A nanobody against an N-acetyltransferase domain-containing protein

The starting nanobody lies across a loop and a helix of its target, an N-acetyltransferase domain-containing protein. All structures and binding effects described here are predicted by computer, and none is measured at the bench.

Target sequence: MSISVTTWSLEQTSPDDLRPAAGPAGDVRIVRAEVPSAEFSRFLYTAVGDDVSWRDRLALTRERWQEVVAAPGVETWVAYERGTPAGYIELAAQDGATVEIVYFGLIPAFRGRRIGGHLLSYGVARAWDLAERWPGTEPTKRVWLHTCSKDGPYAMDNYLRRGFRLFDTTIEEEL

Starting binder: DVQLVESGGGLVQPGGSLRLSCAASESRFSEYPMAWYRQGPGEQRELVAVINYGGIDDYADSVKGRFTISRDNAKNMVYLLMSNLRPEDTAVYYCNRYYRGPWGQGTQVTVSS

In silico complex, binder last:
């Protein structure tokens, strides 16, 4: 039996498009992983994505994974609840003063606790000011992402609440 | 290189009100969200309120309904109106971009009878 998979592409085109979310008080910290680590990135990817079918990056060798996360303009921001990783957002600078949100999500045990809106809010703010951290990168003019029907029930709503706008929809059949 | 100066703190009784002010240098103020943070004795700094350039705001659960953040973009000013203050609101309050440091001196708020 084939299934339909819908992919939505969403964007912000001004820093003022971001609708910020303060989230839970006091117990959640968002910290950049400034030393790139394929091992840590793979842990986050697997912990967040296993139950929503994230599989594509798992095909990379450790060395290629390290190259991706260590590339200029790539940032990993991790939410911690009292020292435990709760989720992450990965940003990648692209040509045309564009930043993609490559991955965003929470580890399942931390979902539904208002951490996701806060992490997304903070990560989008970091996408808008990314050039401050990367000499030679153009100031951001656009932040975008794509998400699909297989990413679970919270993804689309969270993006829309943070001020993202839909700009493309594609539908494909999968077996 | 944003210079931020907080003011308006003081000693108030429980149930009282204060208005904090933050003066920011202009270069990055107008396009970025601005925020208030606080740090109580022996505690870590926590986000209290955030507001984007167009005035959309949000609040930490501990202050919702009692605190109001606002900004005057023409003057590069951010404000925090604090109402119905409680002893647990005692802290040094800091203004910053919606980002970590560098931090200014902050302004002390003490809620005590």
């Amino acid at each position: 039996m084939s299934i339909s998979v819908t992919t939505w592409s969403l964007e912000q085109t001004s820093p003022d498009d971001l609708r910020p979310a303060a989230g839970p008080a006091g117990d959640v910290r968002i910290v950049r992983a400034e030393v790139p680590s394929a091992e840590f990135s793979r842990f986050l990817y697997t912990a967040v994505g296993d139950d929503v079918s994230w599989r594509d990056r798992l095909a990379l060798t450790r060395e290629r994974w390290q190259e991706v996360v260590a590339a200029p303009g790539v940032e990993t921001w991790v939410a911690y609840e009292r020292g435990t990783p709760a989720g992450y957002i990965e940003l990648a600078a692209q040509d045309g003063a564009t930043v993609e949100i490559v991955y965003f999500g929470l580890i399942p045990a931390f979902r539904g606790r208002r951490i996701g809106g806060h992490l997304l809010s903070y990560g989008v703010a970091r996408a808008w000011d990314l050039a401050e951290r990367w000499p030679g990168t153009e100031p951001t003019k656009r932040v975008w992402l794509h998400t699909c029907s297989k990413d679970g029930p919270y993804a689309m709503d969270n993006y829309l609440r943070r001020g993202f706008r839909l700009f493309d929809t594609t539908i494909e059949e999968e077996l | 290189d944003v210079q931020l100066v907080e003011s308006g703190g003081g000693l108030v009784q429980p149930g009282g009100s204060l208005r904090l002010s933050c003066a920011a240098s202009e270069s990055r103020f107008s396009e970025y969200p601005m925020a208030w943070y606080r740090q109580g004795p022996g505690e870590q700094r926590e986000l209290v309120a955030v507001i984007n350039y167009g005035g959309i705001d949000d609040y930490a659960d501990s202050v919702k309904g009692r605190f109001t953040i606002s900004r005057d973009n023409a003057k590069n000013m951010v404000y925090l109106l604090m109402s119905n203050l409680r002893p647990e609101d005692t802290a040094v309050y800091y203004c910053n971009r919606y980002y970590r440091g560098p931090w200014g001196q902050g302004t002390q708020v003490t809620v005590s009878s």

Numbering is sequential along each chain, without an antibody scheme, and residues belong to the binder unless assigned to the target.

CDR2 follows the target from Asp16 to Ala22, with Asn52 and Asp58 hydrogen-bonding to its backbone. In CDR3, Tyr98 hydrogen-bonds to target Ser121 and the backbone of target Ala21, and rests against target Tyr122 and Ala125. Arg97 forms a salt bridge with target Glu132. Each round is compared with the reference, the best design so far.

1. With serine in place of Phe29, methionine in place of Tyr98 and phenylalanine in place of Tyr99, computed binding goes down sharply. Methionine lacks the ring and hydroxyl of Tyr98, a possible cause, but the variant cannot be placed reliably on the target.

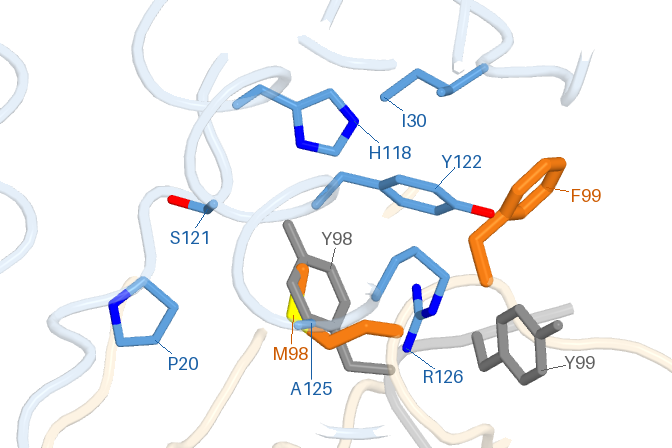
Methionine in place of Tyr98 and phenylalanine in place of Tyr99 appear near target Ser121 and Tyr122, with old side chains gray, new ones orange and target residues blue. The close-ups each come from a single predicted structure, whose polar contacts are dashed; the discussion ignores those that don't recur across predictions.

2. Proline in place of Tyr32 and leucine in place of Tyr59 send computed binding far down. Tyr32 lies against target Asp129 in the reference, while Tyr59 only grazes the target loop. Proline may distort CDR1, though there is no dependable complex to inspect.

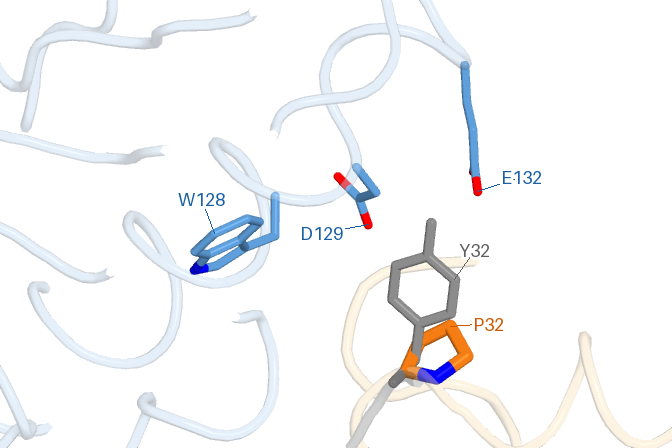
Proline in place of Tyr32 is overlaid on the reference pose near target Asp129 and Glu132.

3. Arginine in place of Asn52, lysine in place of Tyr53 and phenylalanine in place of Tyr98 take computed binding steeply down. The variant's position is uncertain. Both Asn52 and Tyr98 lose hydrogen-bonding groups, so two attachments may suffer together.

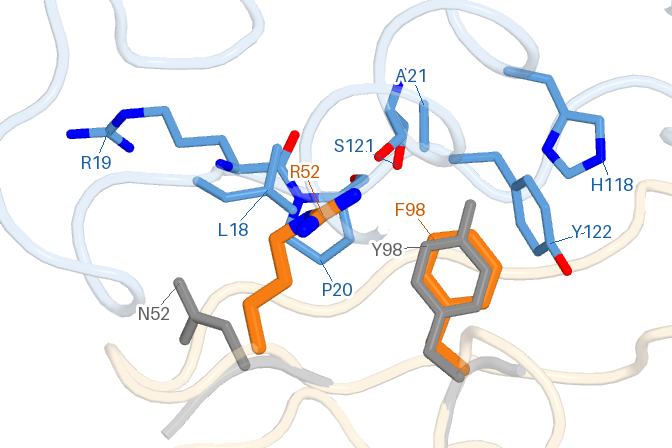
Phenylalanine in place of Tyr98 and arginine in place of Asn52 are overlaid on the reference pose near target Leu18 and Ser121.

4. With threonine in place of Val50, tyrosine in place of Gly54 and glutamine in place of Tyr98, computed binding goes far down. No convincing arrangement emerges. Threonine may suit nonpolar target Pro20 and Ala22 less well than valine, but the other replacements are also suspects.

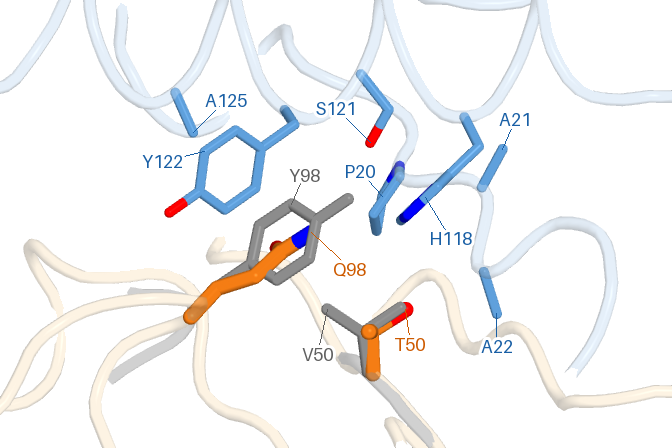
Glutamine in place of Tyr98 and threonine in place of Val50 are overlaid on the reference pose near target Pro20 and Tyr122.

5. Glutamine in place of Tyr98, now with tryptophan in place of Tyr99, brings computed binding down heavily. The geometry is unresolved. Glutamine may miss the ring's packing, or tryptophan may crowd target Trp77 and Arg126, the partners of Tyr99.

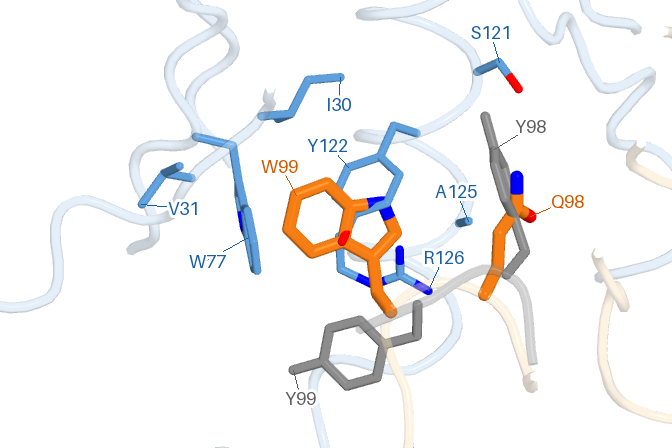
Glutamine in place of Tyr98 and tryptophan in place of Tyr99 are overlaid on the reference pose near target Trp77 and Tyr122.

6. With lysine in place of Ser30, serine in place of Glu31 and glycine in place of Tyr99, computed binding goes up, and this variant becomes the reference. Lys30 has no lasting contact, Ser31 only brushes target Pro15 and Asp16, and the packing of Tyr99 is gone. However, Arg100 now meets target Asp129 and forms a salt bridge with target Glu132. Glycine may let CDR3 settle differently, although its effect is not isolated.

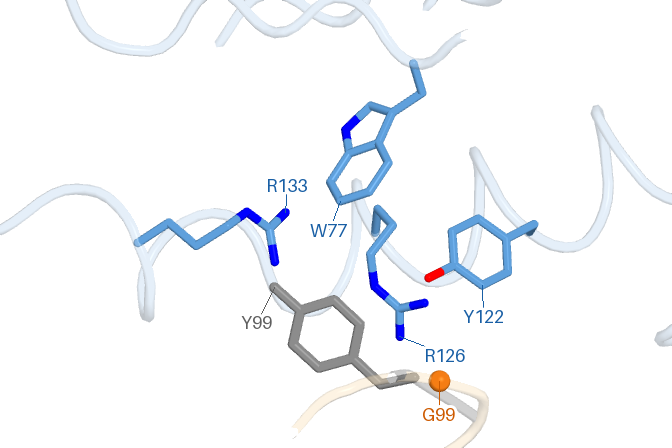
Glycine in place of Tyr99 is shown with target Trp77, Tyr122 and Arg126.

7. Histidine in place of Tyr32 and isoleucine in place of Asp58 drive computed binding far down. No trustworthy complex results. Isoleucine cannot reproduce the side-chain hydrogen bond to the backbone of target Ala22, and histidine may lose the bond Tyr32 makes to target Glu132.

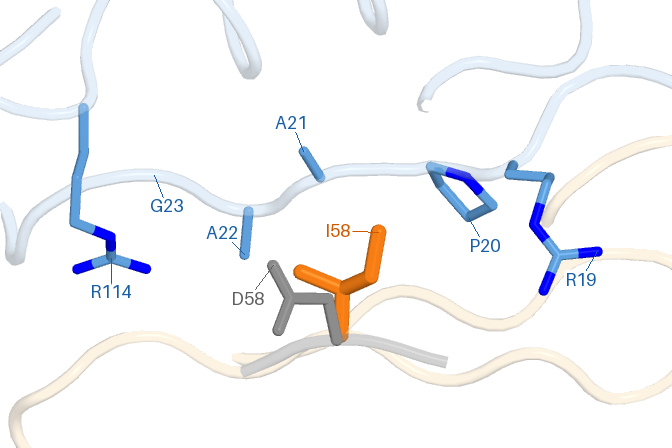
Isoleucine in place of Asp58 is overlaid on the reference pose near target Ala21 and Ala22.

8. Serine in place of Tyr32 and alanine in place of Arg97 send computed binding up, and both are kept. Position 32 gives up its contacts with target Asp129 and Glu132, and position 97 its salt bridge. These losses do not explain the gain, but they suggest that those contacts are dispensable.

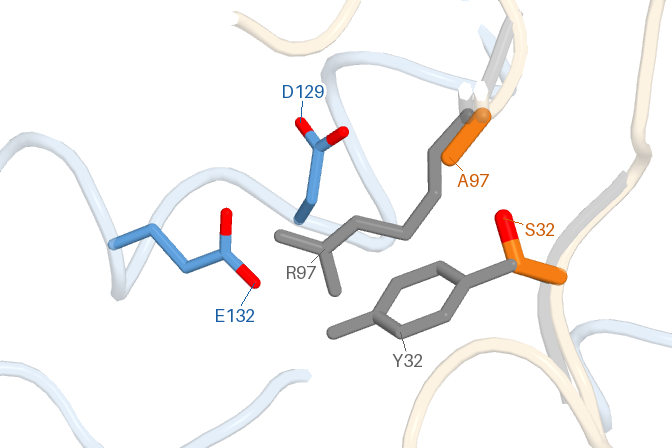
Alanine in place of Arg97 and serine in place of Tyr32 appear with target Asp129 and Glu132.

9. With isoleucine in place of Val50 and asparagine in place of Asp58, computed binding holds about level, and the reference stands. Ile50 retains target Pro20 but loses target Ala22, while the hydrogen bond from position 58 shifts to the backbone of target Pro20. New bonds from Asn52 and Gly54 to target Asp16 may offset the lost bond between Tyr98 and target Ala21.

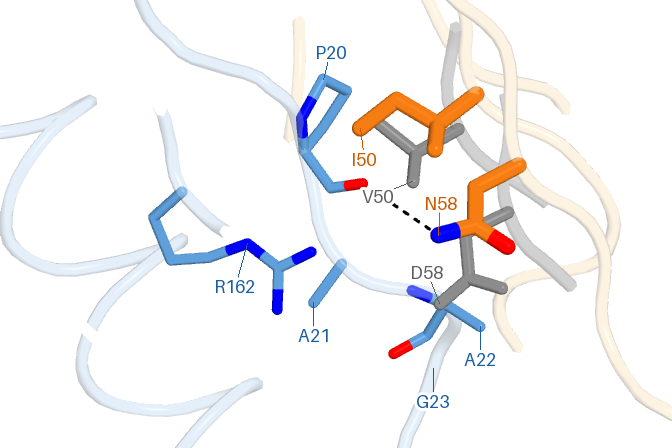
Asparagine in place of Asp58 and isoleucine in place of Val50 appear with target Pro20 and Ala22.

10. Serine in place of Asp58, isoleucine in place of Tyr98 and serine in place of Gly99 bring computed binding sharply down. The new contacts cannot be read with confidence. Ser58 may be too short to reach the target backbone, and Ile98 has no hydroxyl to offer target Ser121.

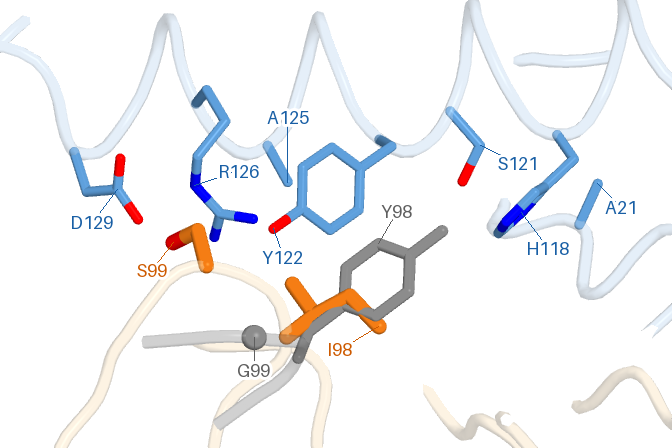
Isoleucine in place of Tyr98 and serine in place of Gly99 are overlaid on the reference pose near target Ser121 and Tyr122.

11. Given threonine in place of Ile56, aspartate in place of Tyr98 and serine in place of Arg100, computed binding goes down steeply. The binder's placement is doubtful. A charge could be costly where the tyrosine ring covers target Ala125, though packing with target Arg19 and the salt bridges of Arg100 are also at stake.

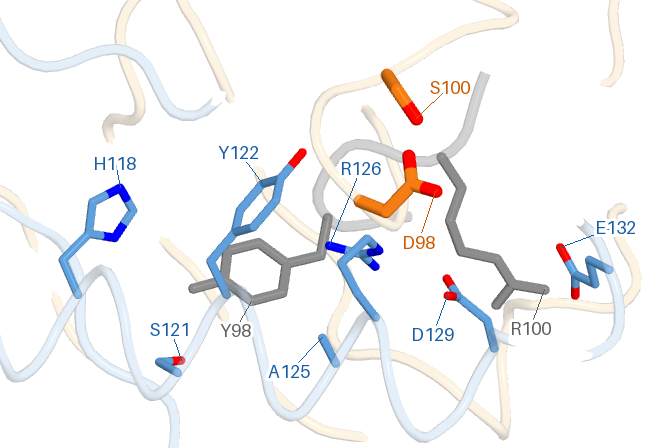
Aspartate in place of Tyr98 and serine in place of Arg100 appear with target Tyr122, Ala125 and Asp129.

12. Tyrosine in place of Arg28 and methionine in place of Gly99 push computed binding far down. Position 28 has no steady partner before or after, and Met99 leans on target Tyr122, which glycine hardly reaches. The contacts leave the drop unexplained, although lost glycine flexibility is one possibility.

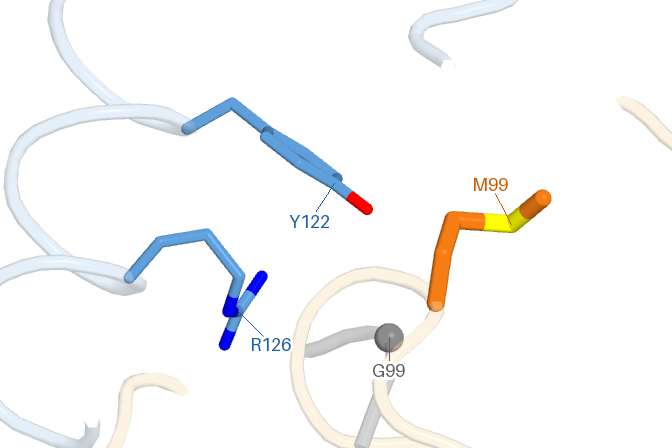
Methionine in place of Gly99 is shown with target Tyr122 and Arg126.

13. With leucine in place of Tyr59 and asparagine in place of Tyr98, computed binding goes down by a wide margin. No reliable fit is found. Asparagine is probably too short to span the target's loop and helix, but Leu59 also features in the drop of round 2.

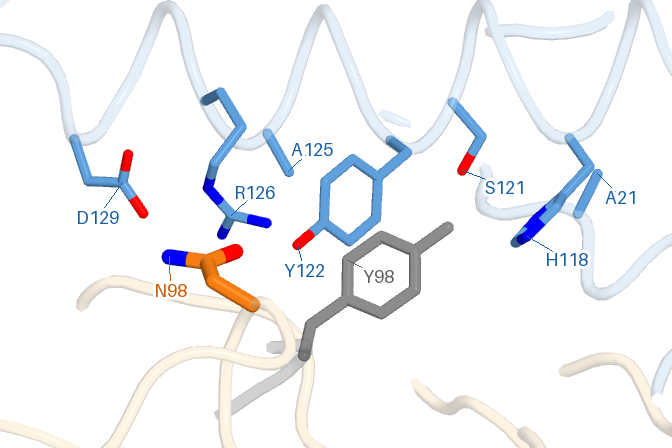
Asparagine in place of Tyr98 is overlaid on the reference pose near target Ala21 and Ser121.

14. Leucine in place of Tyr53 and arginine in place of Ile56 take computed binding a long way down. Packing against target Asp16 fades at position 53, and Arg56 brings a positive charge beside target Arg19. These changes may outweigh the hydrogen bonds that CDR2 gains to target Asp16.

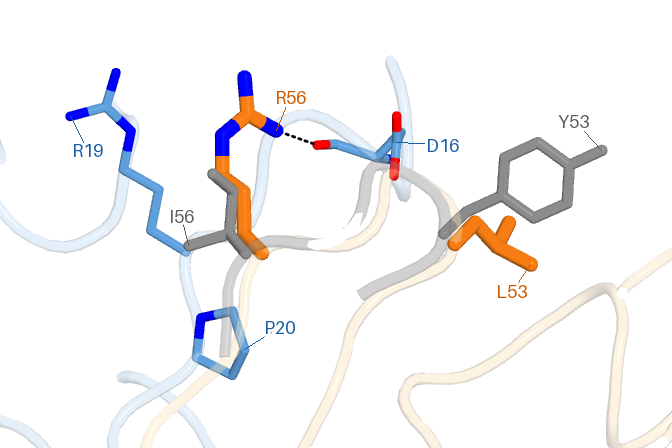
Arginine in place of Ile56 and leucine in place of Tyr53 appear with target Asp16 and Arg19.

15. With leucine in place of Tyr53 and methionine in place of both Ile56 and Tyr98, computed binding goes down greatly. Leu53 and Met56 keep their predecessors' partners. Met98 still touches the target helix but loses the hydrogen bonds to target Ala21 and Ser121 and the packing against target Tyr122, plausibly the main cost.

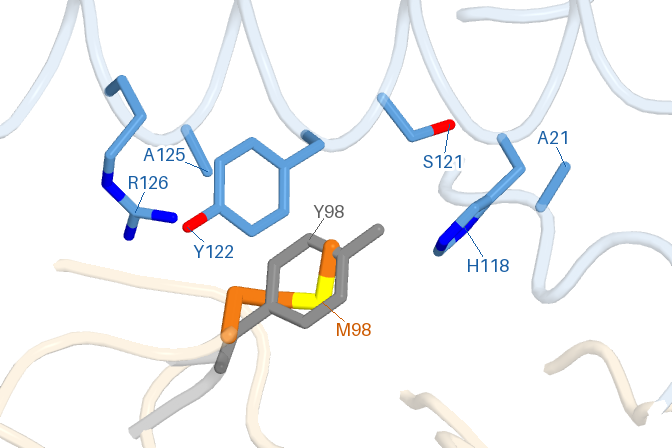
Methionine in place of Tyr98 is shown with target Ala21, Ser121 and Tyr122.

16. Isoleucine in place of Arg28, valine in place of Pro33 and serine in place of Arg100 move computed binding up, and all three enter the reference. Ile28 makes no stable contact, while Val33 keeps target Leu18 and adds target Pro20. Ser100 trades salt bridges with target Asp129 and Glu132 for a hydrogen bond to the former, removing a like charge near target Arg126. Better nonpolar packing and less repulsion may both contribute.

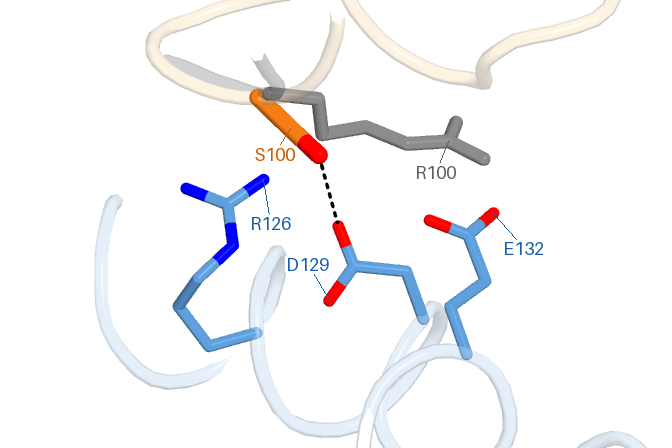
Serine in place of Arg100 is shown with target Arg126, Asp129 and Glu132.

17. With glutamine in place of Tyr59, threonine in place of Ala97 and histidine in place of Tyr98, computed binding goes far down. Gln59 remains peripheral, and the Thr97 backbone bonds to target Arg126. His98 keeps target Ser121 and Tyr122 but loses target Ala21 and Ala125, suggesting that the smaller ring fills the site incompletely. Ser100 also loses its hydrogen bond.

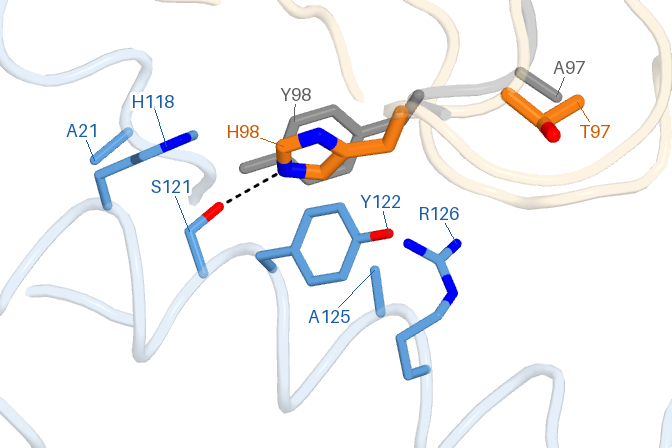
Histidine in place of Tyr98 and threonine in place of Ala97 appear with target Ser121, Tyr122 and Arg126.

The best design is that of round 16, which also carries the replacements of rounds 6 and 8. Its predicted binding is far better than that of the starting design, and its interface is modelled with confidence.

Final binder: DVQLVESGGGLVQPGGSLRLSCAASESIFKSSVMAWYRQGPGEQRELVAVINYGGIDDYADSVKGRFTISRDNAKNMVYLLMSNLRPEDTAVYYCNAYGSGPWGQGTQVTVSS

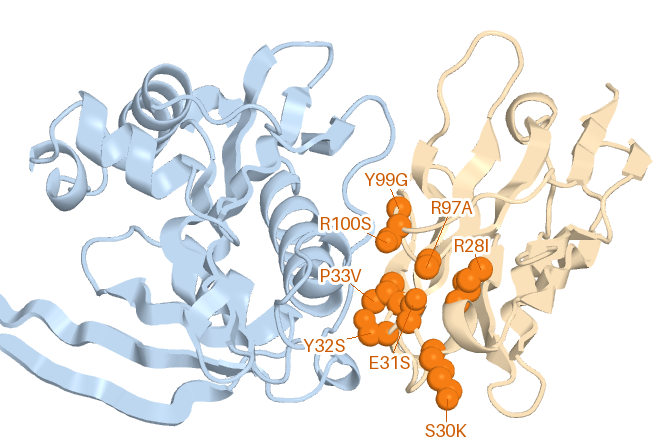
The whole final complex shows the target in pale blue and the binder in pale orange, with side chains that differ from the start as orange spheres.

The predictions favor tyrosine at position 98, where a ring and a hydroxyl join the target's loop to its helix. Every variant without it fares much worse, although it is never replaced alone. Along target Leu18 to Ala22, they favor nonpolar side chains at positions 33, 50 and 56, with Asn52 and aspartate or asparagine at 58 bonding to the target backbone. Tyr53 covers target Asp16, while framework Gln44 and Asp61, neither of them varied, engage target Arg29 and Arg114.

Small side chains at positions 32, 97, 99 and 100 are favored in the combinations tried, even at the price of salt bridges. The predictions argue against losing Tyr98 and, more tentatively, against bulk at 99, a nonpolar residue at 58 and a positive charge beside target Arg19.